Designing a nanobody against an anti-sigma factor antagonist

The target is an anti-sigma factor antagonist from Actinomycetes: MGGYELAFTMRERVAGGAITIELVGEIDILAEQQLGPRIEALAGRCRADLVIDLRGVTFLDASGLRLLLRARNRAVRCGGRLRVVRGGPRVTKVFRVVQLEAAFSWLDAPPGTGVPCGPRDGSVPA

The starting nanobody, numbered sequentially like the target rather than by an antibody scheme, is: QVQLVESGGGLVQAGGSLRLSCAASGRTSSILDMGWFRQAPGKEREFVAVVWIAIGMPDYAHSVKGRFTISRDNAKNTVYLQMNSLKPEDTAVYYCAVESLESKSFGDYYWGQGTQVTVSS

Here is the predicted structure of the unmutated complex.
């Protein structure tokens, strides 16, 4: 078996009740093959709240779009949702050119950046 | 408002083939994906296949991959389901389904009335 170099990475984090998947680099056929199974498994959880963050994506082609659409379809069919943090203008244009921008729910930043201030005594909000 | 007209169901022997069709009319410019679900007696309705209208990308349930092919007519808002190598467990009512931007939320489909497919052994 040969080694290979990946032009992409993926990081998962939980924030604000959602699972945010940060994608970085070139999201092409190899990314679809390598990342697709994990992303679809997360999307297929009952009432999954999944966020795909495209801010680090430098290239997105038809294979990357397929990965996102399959994840979106899996999530909505399982009673959940998929939201997408908007990437750079060139990546966003890919969705517009193929007329898929309206098929996704867009965010400008991932959720869960709020202060984790639990309801304690009155000194906390001060 | 989207209206859906299905056809092509029937009785066929195991190993045989059927071709279903579904034509969409009305406000079709907001259709995202279109395809088929099925429901066998006493079971929940299950996903079979869809195609994303804007880019022609199909998606299939695992149980039908390699046997069923979804396609569409670009000149019309019509999708077809070619069902080959049919098995008795494919017996169900097949419902045409459309996901539209006019639905309350993603995943809320408009449904046809259904067409019966019966596969005898």

All structures and binding effects described here are computed predictions, and none has been measured.

What does A54T+E99L do to the starting design? The replacements A54->T + E99->L affect a CDR2 alanine resting against target Q99 and a CDR3 glutamate forming a salt bridge with target R72. Predicted affinity falls sharply, and the variant has no reliable placement. Leucine cannot balance the arginine's charge, a likely cost, though the larger threonine may contribute.

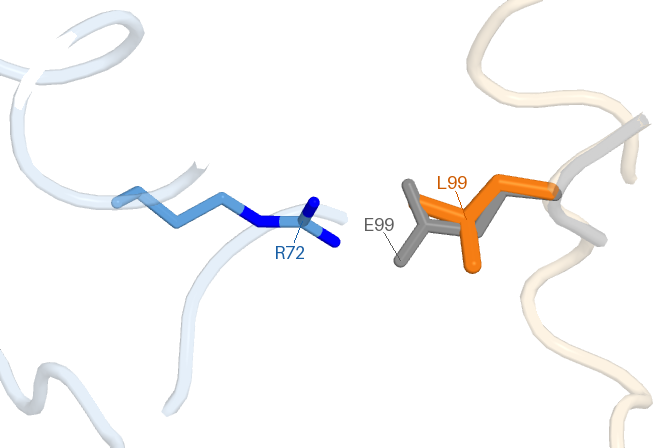
E99->L is overlaid on the parent's pose near target R72, with the old side chain gray, the new one orange and the target blue. Each close-up shows one of several predicted models, with close polar atoms joined by dashes; the discussion ignores those that don't recur across predictions.

How does M57->T + D59->E fare? In CDR2, M57 lies against target R66 and L69, while D59 pairs with target R77. The modelled interface deteriorates badly, leaving no dependable pose. Threonine offers less nonpolar surface and glutamate holds its charge farther out, so either could spoil the fit along this helix.

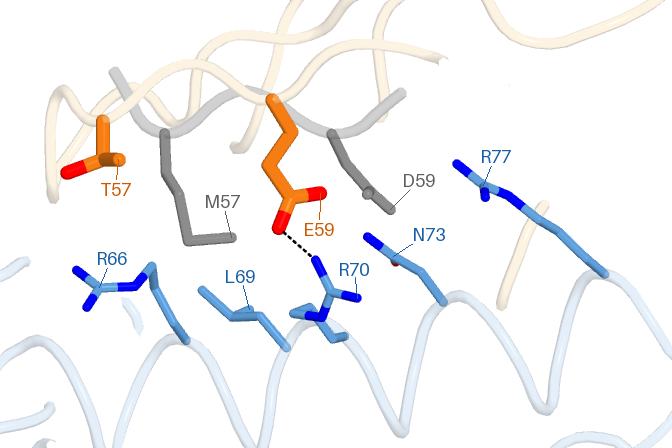
M57->T + D59->E is shown with target R66, L69, R70, N73 and R77.

What about L32->I + F106->W? L32 in CDR1 touches target A103, and F106 in CDR3 meets target R72, A103 and F104. This variant is expected to be a much weaker binder, and its position is uncertain. Both side chains remain largely nonpolar, which suggests a problem of branching or bulk.

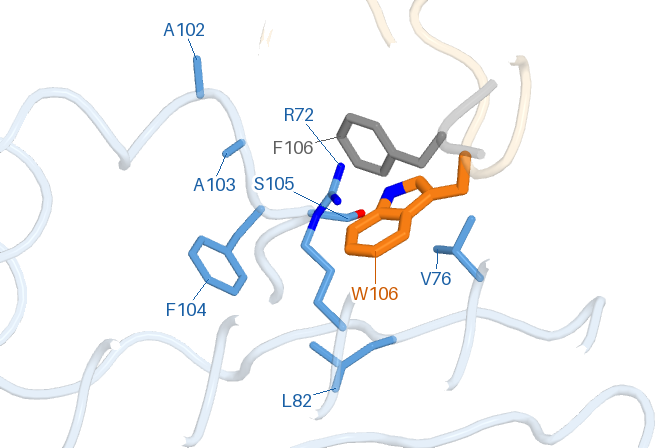
F106->W is shown among target residues including R72, V76, A103 and F104.

What follows from D59->L + F106->Q, which changes the partner of target R77 and the ring against target R72, A103 and F104? Predicted affinity falls steeply, and no convincing complex emerges. A salt bridge and an aromatic surface disappear together, so their costs cannot be separated.

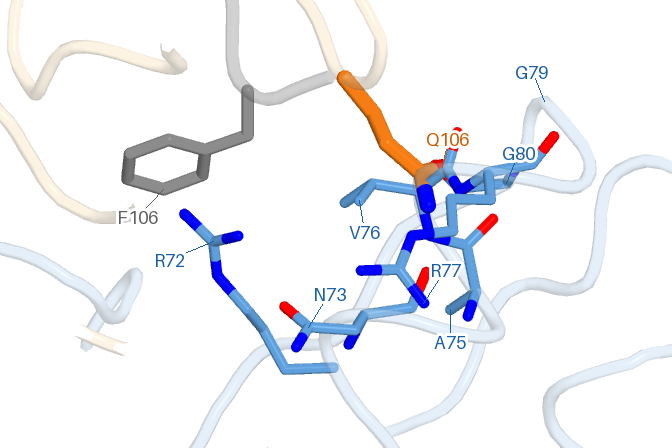
F106->Q is overlaid on the parent's pose near target R72, N73, V76 and R77.

How does CDR2 respond to V50->Q + W52->A? V50 only grazes target R77, whereas W52 lies against target L69, R72, N73 and A103. The modelled interface deteriorates severely, with no trustworthy placement. Alanine probably leaves much of the ring's space empty, though the polar glutamine may also matter.

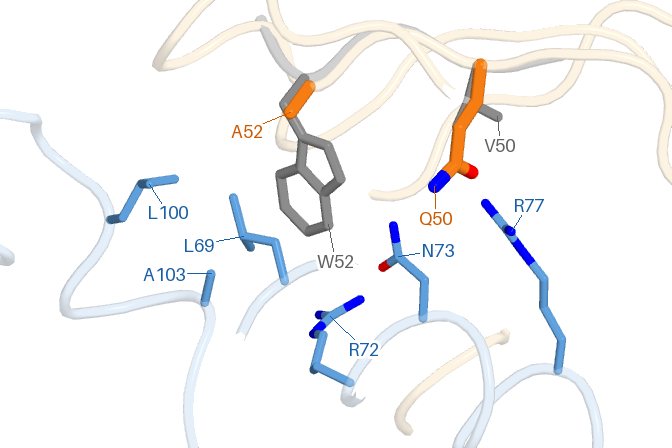
V50->Q + W52->A is overlaid on the parent's pose near target L69, R72, N73, R77 and A103.

What happens with M57->I + L101->K? M57 contacts target R66 and L69, and L101 in CDR3 contacts target A102. Predicted affinity rises, and this variant becomes the parent sequence. Both new residues keep the same partners, so the contacts do not explain the gain. Isoleucine is less flexible than methionine, and lysine can pack with its carbon chain while its charge stays in water; either might help.

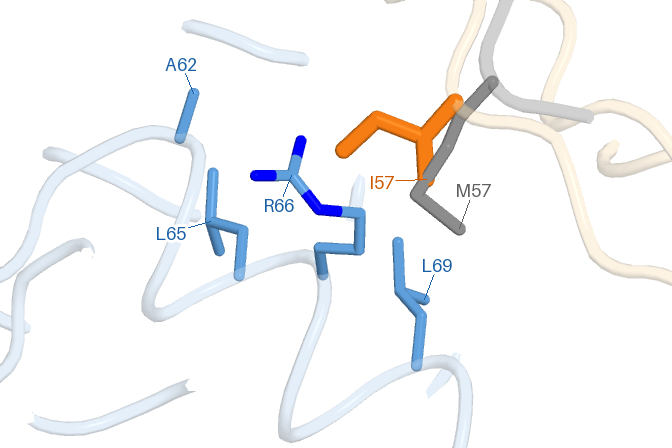
M57->I is shown beside target A62, L65, R66 and L69.

Where does F106->L + G107->S lead? In the parent sequence, F106 touches target R72, V76, A103, F104 and S105, while its CDR3 neighbor G107 brushes target V76. The variant is expected to be a weaker binder. The nanobody shifts, leaving L106 against target R77 and S107 without a steady partner. New contacts form, including a hydrogen bond from the binder's S103 backbone to target R72, but W52 leaves target R72 and A103, and D59 loses its salt bridge to target R77. The losses seem to outweigh the gains.

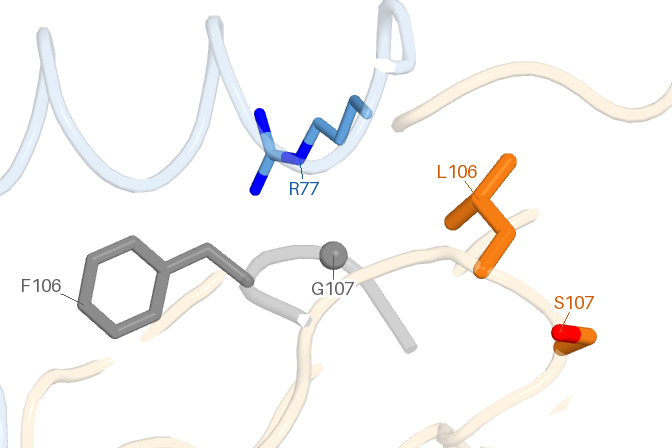
F106->L + G107->S is shown near target R77, with the parent overlaid on the variant's pose.

What comes of W52->Y + F106->P? W52 now meets target L69, R72, N73, L100 and A103, and F106 covers target R72, V76 and A103 through S105. The modelled interface improves, and both replacements enter the parent sequence. Y52 rests against target L69 and L100 and hydrogen bonds to target R72 and N73, while P106 only skims target R72 and V76. Target Q99 also gains a contact with A54 and a hydrogen bond with K101. Tyrosine's ring and hydroxyl plausibly suit this partly polar patch, and proline may stiffen CDR3, but neither can be credited alone.

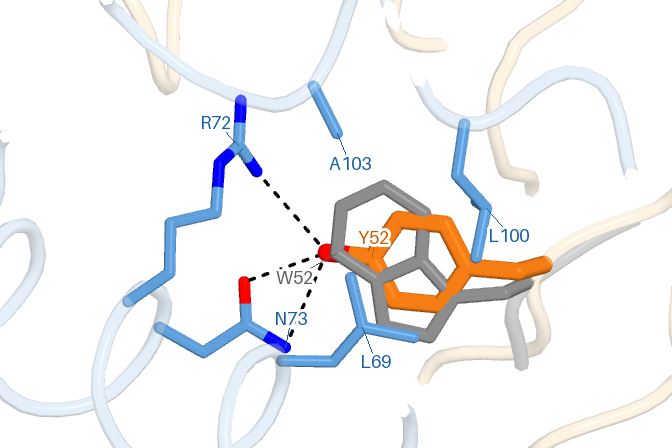
W52->Y is shown with target L69, R72, N73, L100 and A103.

What is the effect of A54->V + K101->Y? A54 touches target Q99, a loop residue, while K101 hydrogen bonds to it and lies against target A102. Predicted affinity falls a long way. V54 contacts target V98 and Q99, and Y101 keeps only target A102. Although D59 gains a salt bridge with target R74, Y52 loses its hydrogen bond to target R72 and its contact with target L100. A branched residue at binder position 54 may push CDR2 out of place, though the new tyrosine could share the blame.

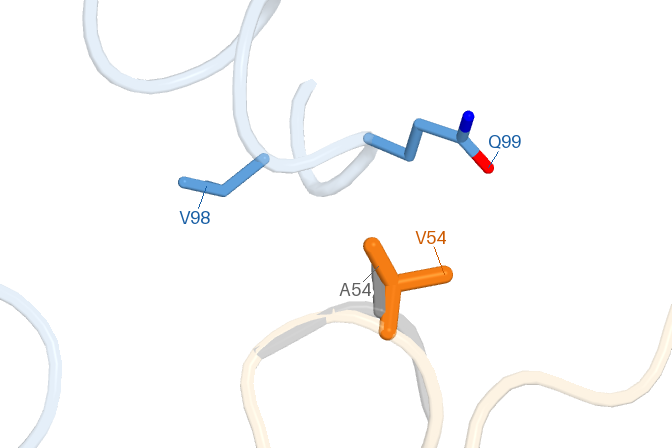
A54->V is shown beside target V98 and Q99.

How does A54->T + E99->L behave in this parent sequence, where A54 touches target Q99 and E99 pairs with target R72? The modelled interface deteriorates greatly. The nanobody moves, bringing T54 against target L100, while L99 touches target R72 without a charge to offer it. Binder D33 and F37 pick up target N73 and R77, respectively, but Y52 loses its bond to target R72 and its contact with target L100, and I57 leaves target L69. The missing salt bridge is a plausible cause, still entangled with the branching at position 54.

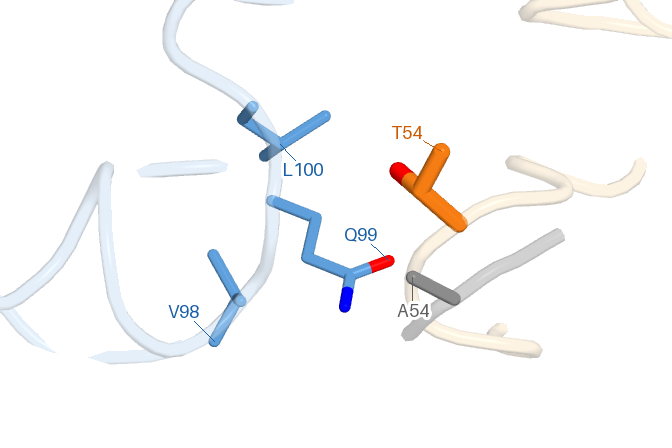
A54->T is shown with target V98, Q99 and L100.

What does I55->F + D59->L bring? I55 in CDR2 touches target V98, and D59 now forms salt bridges with target R70 and R77. The variant is expected to be a far weaker binder and cannot be placed reliably. Leucine is probably a poor partner for the arginines, and phenylalanine may be too large for its site.

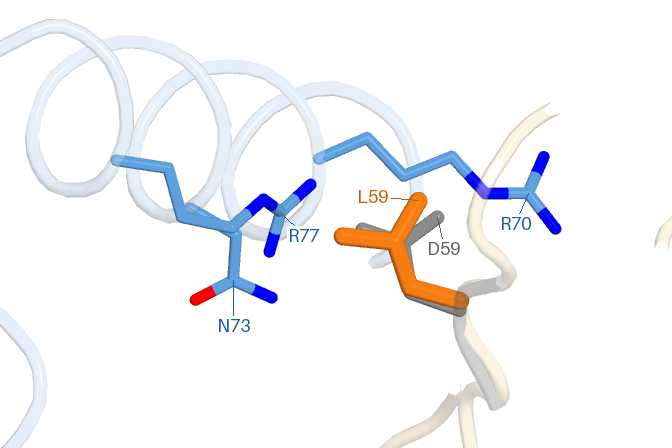
D59->L is overlaid on the parent's pose near target R70, N73 and R77.

How does D33->Q + K101->L compare? D33 in CDR1 hardly reaches target R72, while K101 engages target Q99 and A102. Predicted affinity stays about level, and the parent sequence is kept. Q33 hydrogen bonds to target N73, and L101 retains only target A102. Y52 trades its bond with target R72 for one with the backbone of target L69 and leaves target L100, while A54 leaves target Q99. The new bonds may offset these losses, which suggests that none of the lost contacts is indispensable.

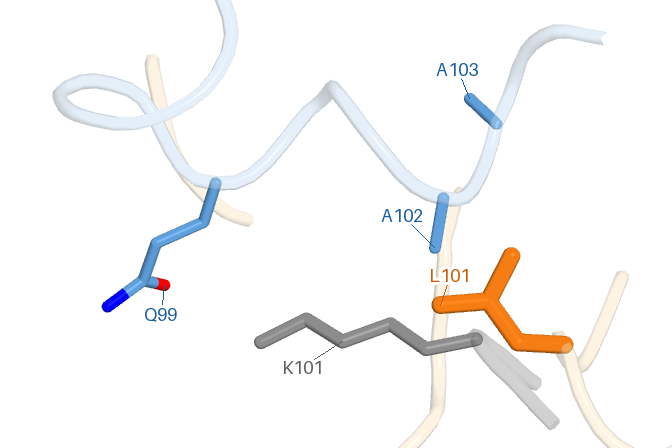
K101->L is shown beside target Q99, A102 and A103.

What if the replacements are I55->M + E99->P? I55 rests on target V98, and E99 supplies the salt bridge to target R72. Predicted affinity falls heavily, with no credible pose. Proline removes the charge and constrains the backbone at the base of CDR3, both possible costs, while methionine's share is unknown.

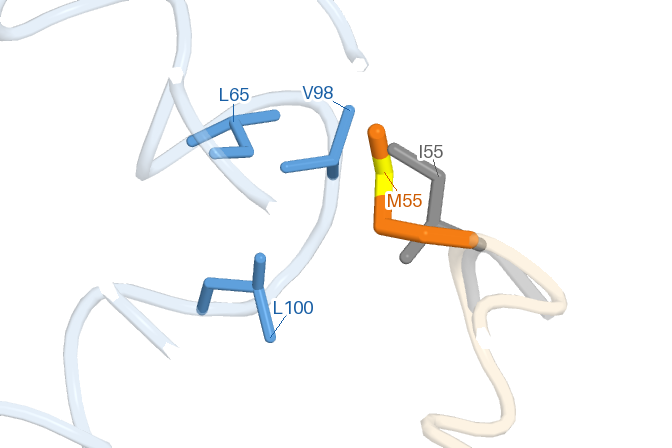
I55->M is overlaid on the parent's pose near target L65, V98 and L100.

How does the complex respond to D59->Y + P106->H? D59 pairs with target R70 and R77, and P106 makes only glancing contact with target R72 and V76. The modelled interface deteriorates drastically, and the binder's position is unresolved. Tyrosine puts a bulky neutral ring where an acid met the arginines, and histidine may loosen the CDR3 backbone.

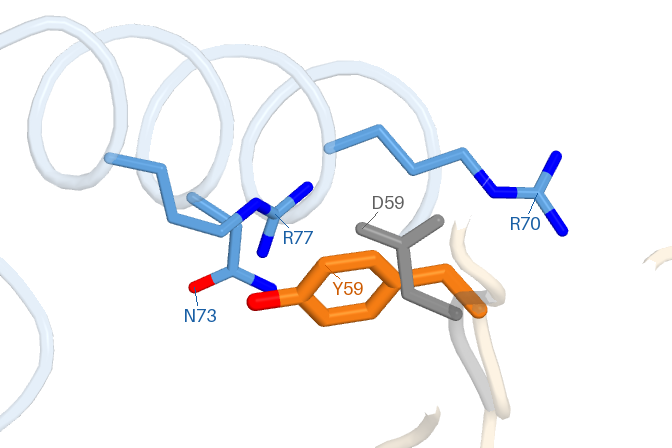
D59->Y is overlaid on the parent's pose near target R70, N73 and R77.

And L32->W + D59->N? L32 sits against target A103, and D59 bridges target R70 and R77. This variant is expected to be a much weaker binder, with no reliable arrangement on the target. Asparagine is close to aspartate in size but neutral, which points to charge, although tryptophan could also crowd the target.

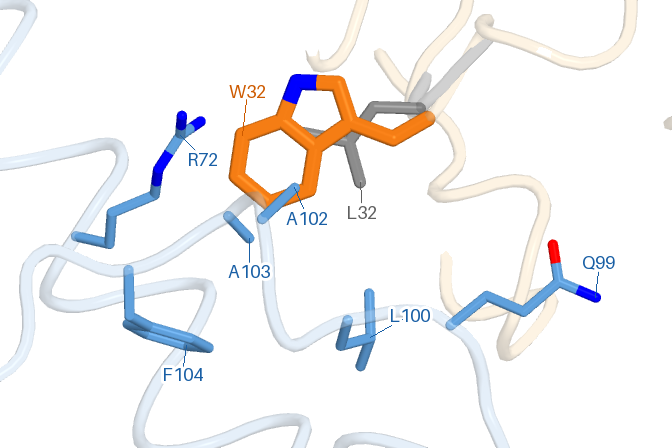
L32->W is overlaid on the parent's pose near target R72, A102, A103 and F104.

What results from K101->L + G107->K? K101 contacts target Q99 and A102, while G107 lies just within reach of target R72 and V76. Predicted affinity falls sharply, and no clear pose emerges. Since K101->L is tolerated alongside D33->Q, suspicion rests on G107->K, which removes glycine's backbone freedom and adds a long, positive side chain near an arginine.

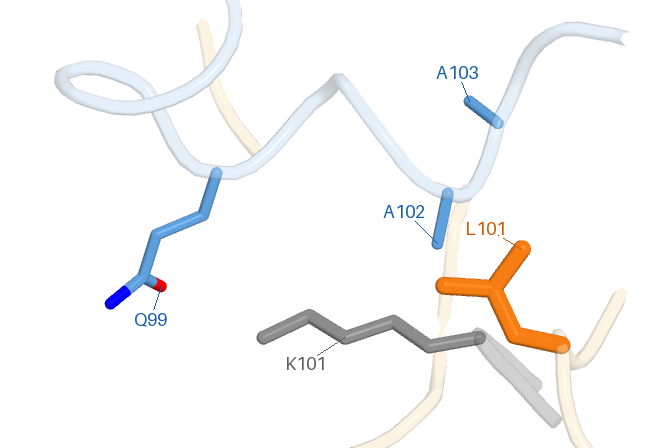
K101->L is shown with target Q99, A102 and A103.

What does I55->V + P58->T do in CDR2? I55 touches target V98, and the backbone of P58 hydrogen bonds to target R70. The modelled interface improves, and both replacements are kept. V55 contacts target V98 and L100, while T58 preserves the backbone bond. The smaller valine may settle more closely on this nonpolar patch, or removing proline may let the loop adjust.

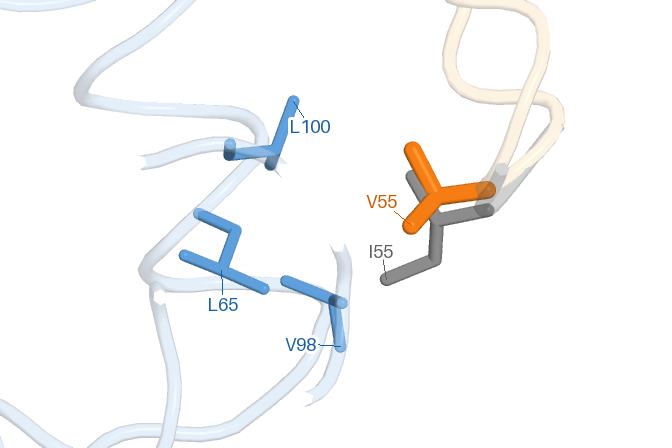
I55->V is shown beside target L65, V98 and L100.

The best design overall carries W52->Y + I55->V + M57->I + P58->T + L101->K + F106->P. Its interface is confidently modelled, and it is expected to be a far stronger binder than the starting nanobody.

Its sequence is: QVQLVESGGGLVQAGGSLRLSCAASGRTSSILDMGWFRQAPGKEREFVAVVYIAVGITDYAHSVKGRFTISRDNAKNTVYLQMNSLKPEDTAVYYCAVESKESKSPGDYYWGQGTQVTVSS

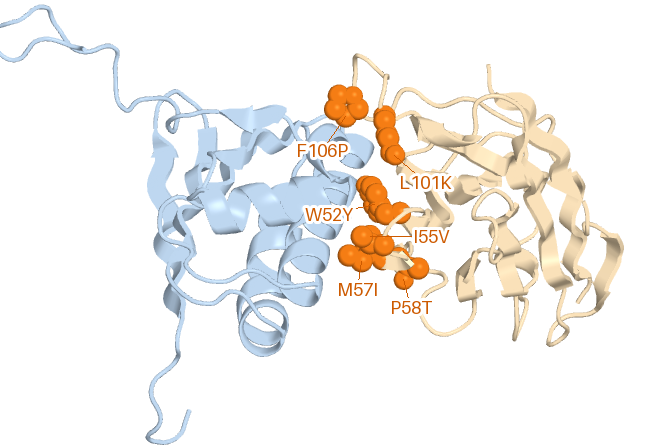
The whole final complex is shown with the target pale blue, the binder pale orange and the side chains that differ from the start as orange spheres.

Against this target, the predictions favor acidic residues facing the helical arginines. In the best design, E99 forms a salt bridge with target R72, while D59 pairs with target R70 and hydrogen bonds to target N73. The T58 backbone also engages target R70, and framework F47 lies against target R77. Every variant that replaces either acid has much lower predicted affinity, even with glutamate at 59, although each also carries a second replacement.

The predictions also favor a tyrosine at binder position 52, where it touches target L69 and L100 and hydrogen bonds to target R72. Around it they favor small or medium aliphatic side chains: A54 against target Q99, V55 against target V98 and L100, I57 against target L65, R66 and L69, and L32 against target A103. In CDR3, K101 reaches target Q99 and A102, though leucine can serve in some settings, and a compact P106 meets target V76.

As far as paired replacements can show, the predictions argue against removing either acid, stripping the ring from binder position 52, branching at 54, large aromatic rings at 32 or 55, and replacing the glycine at 107.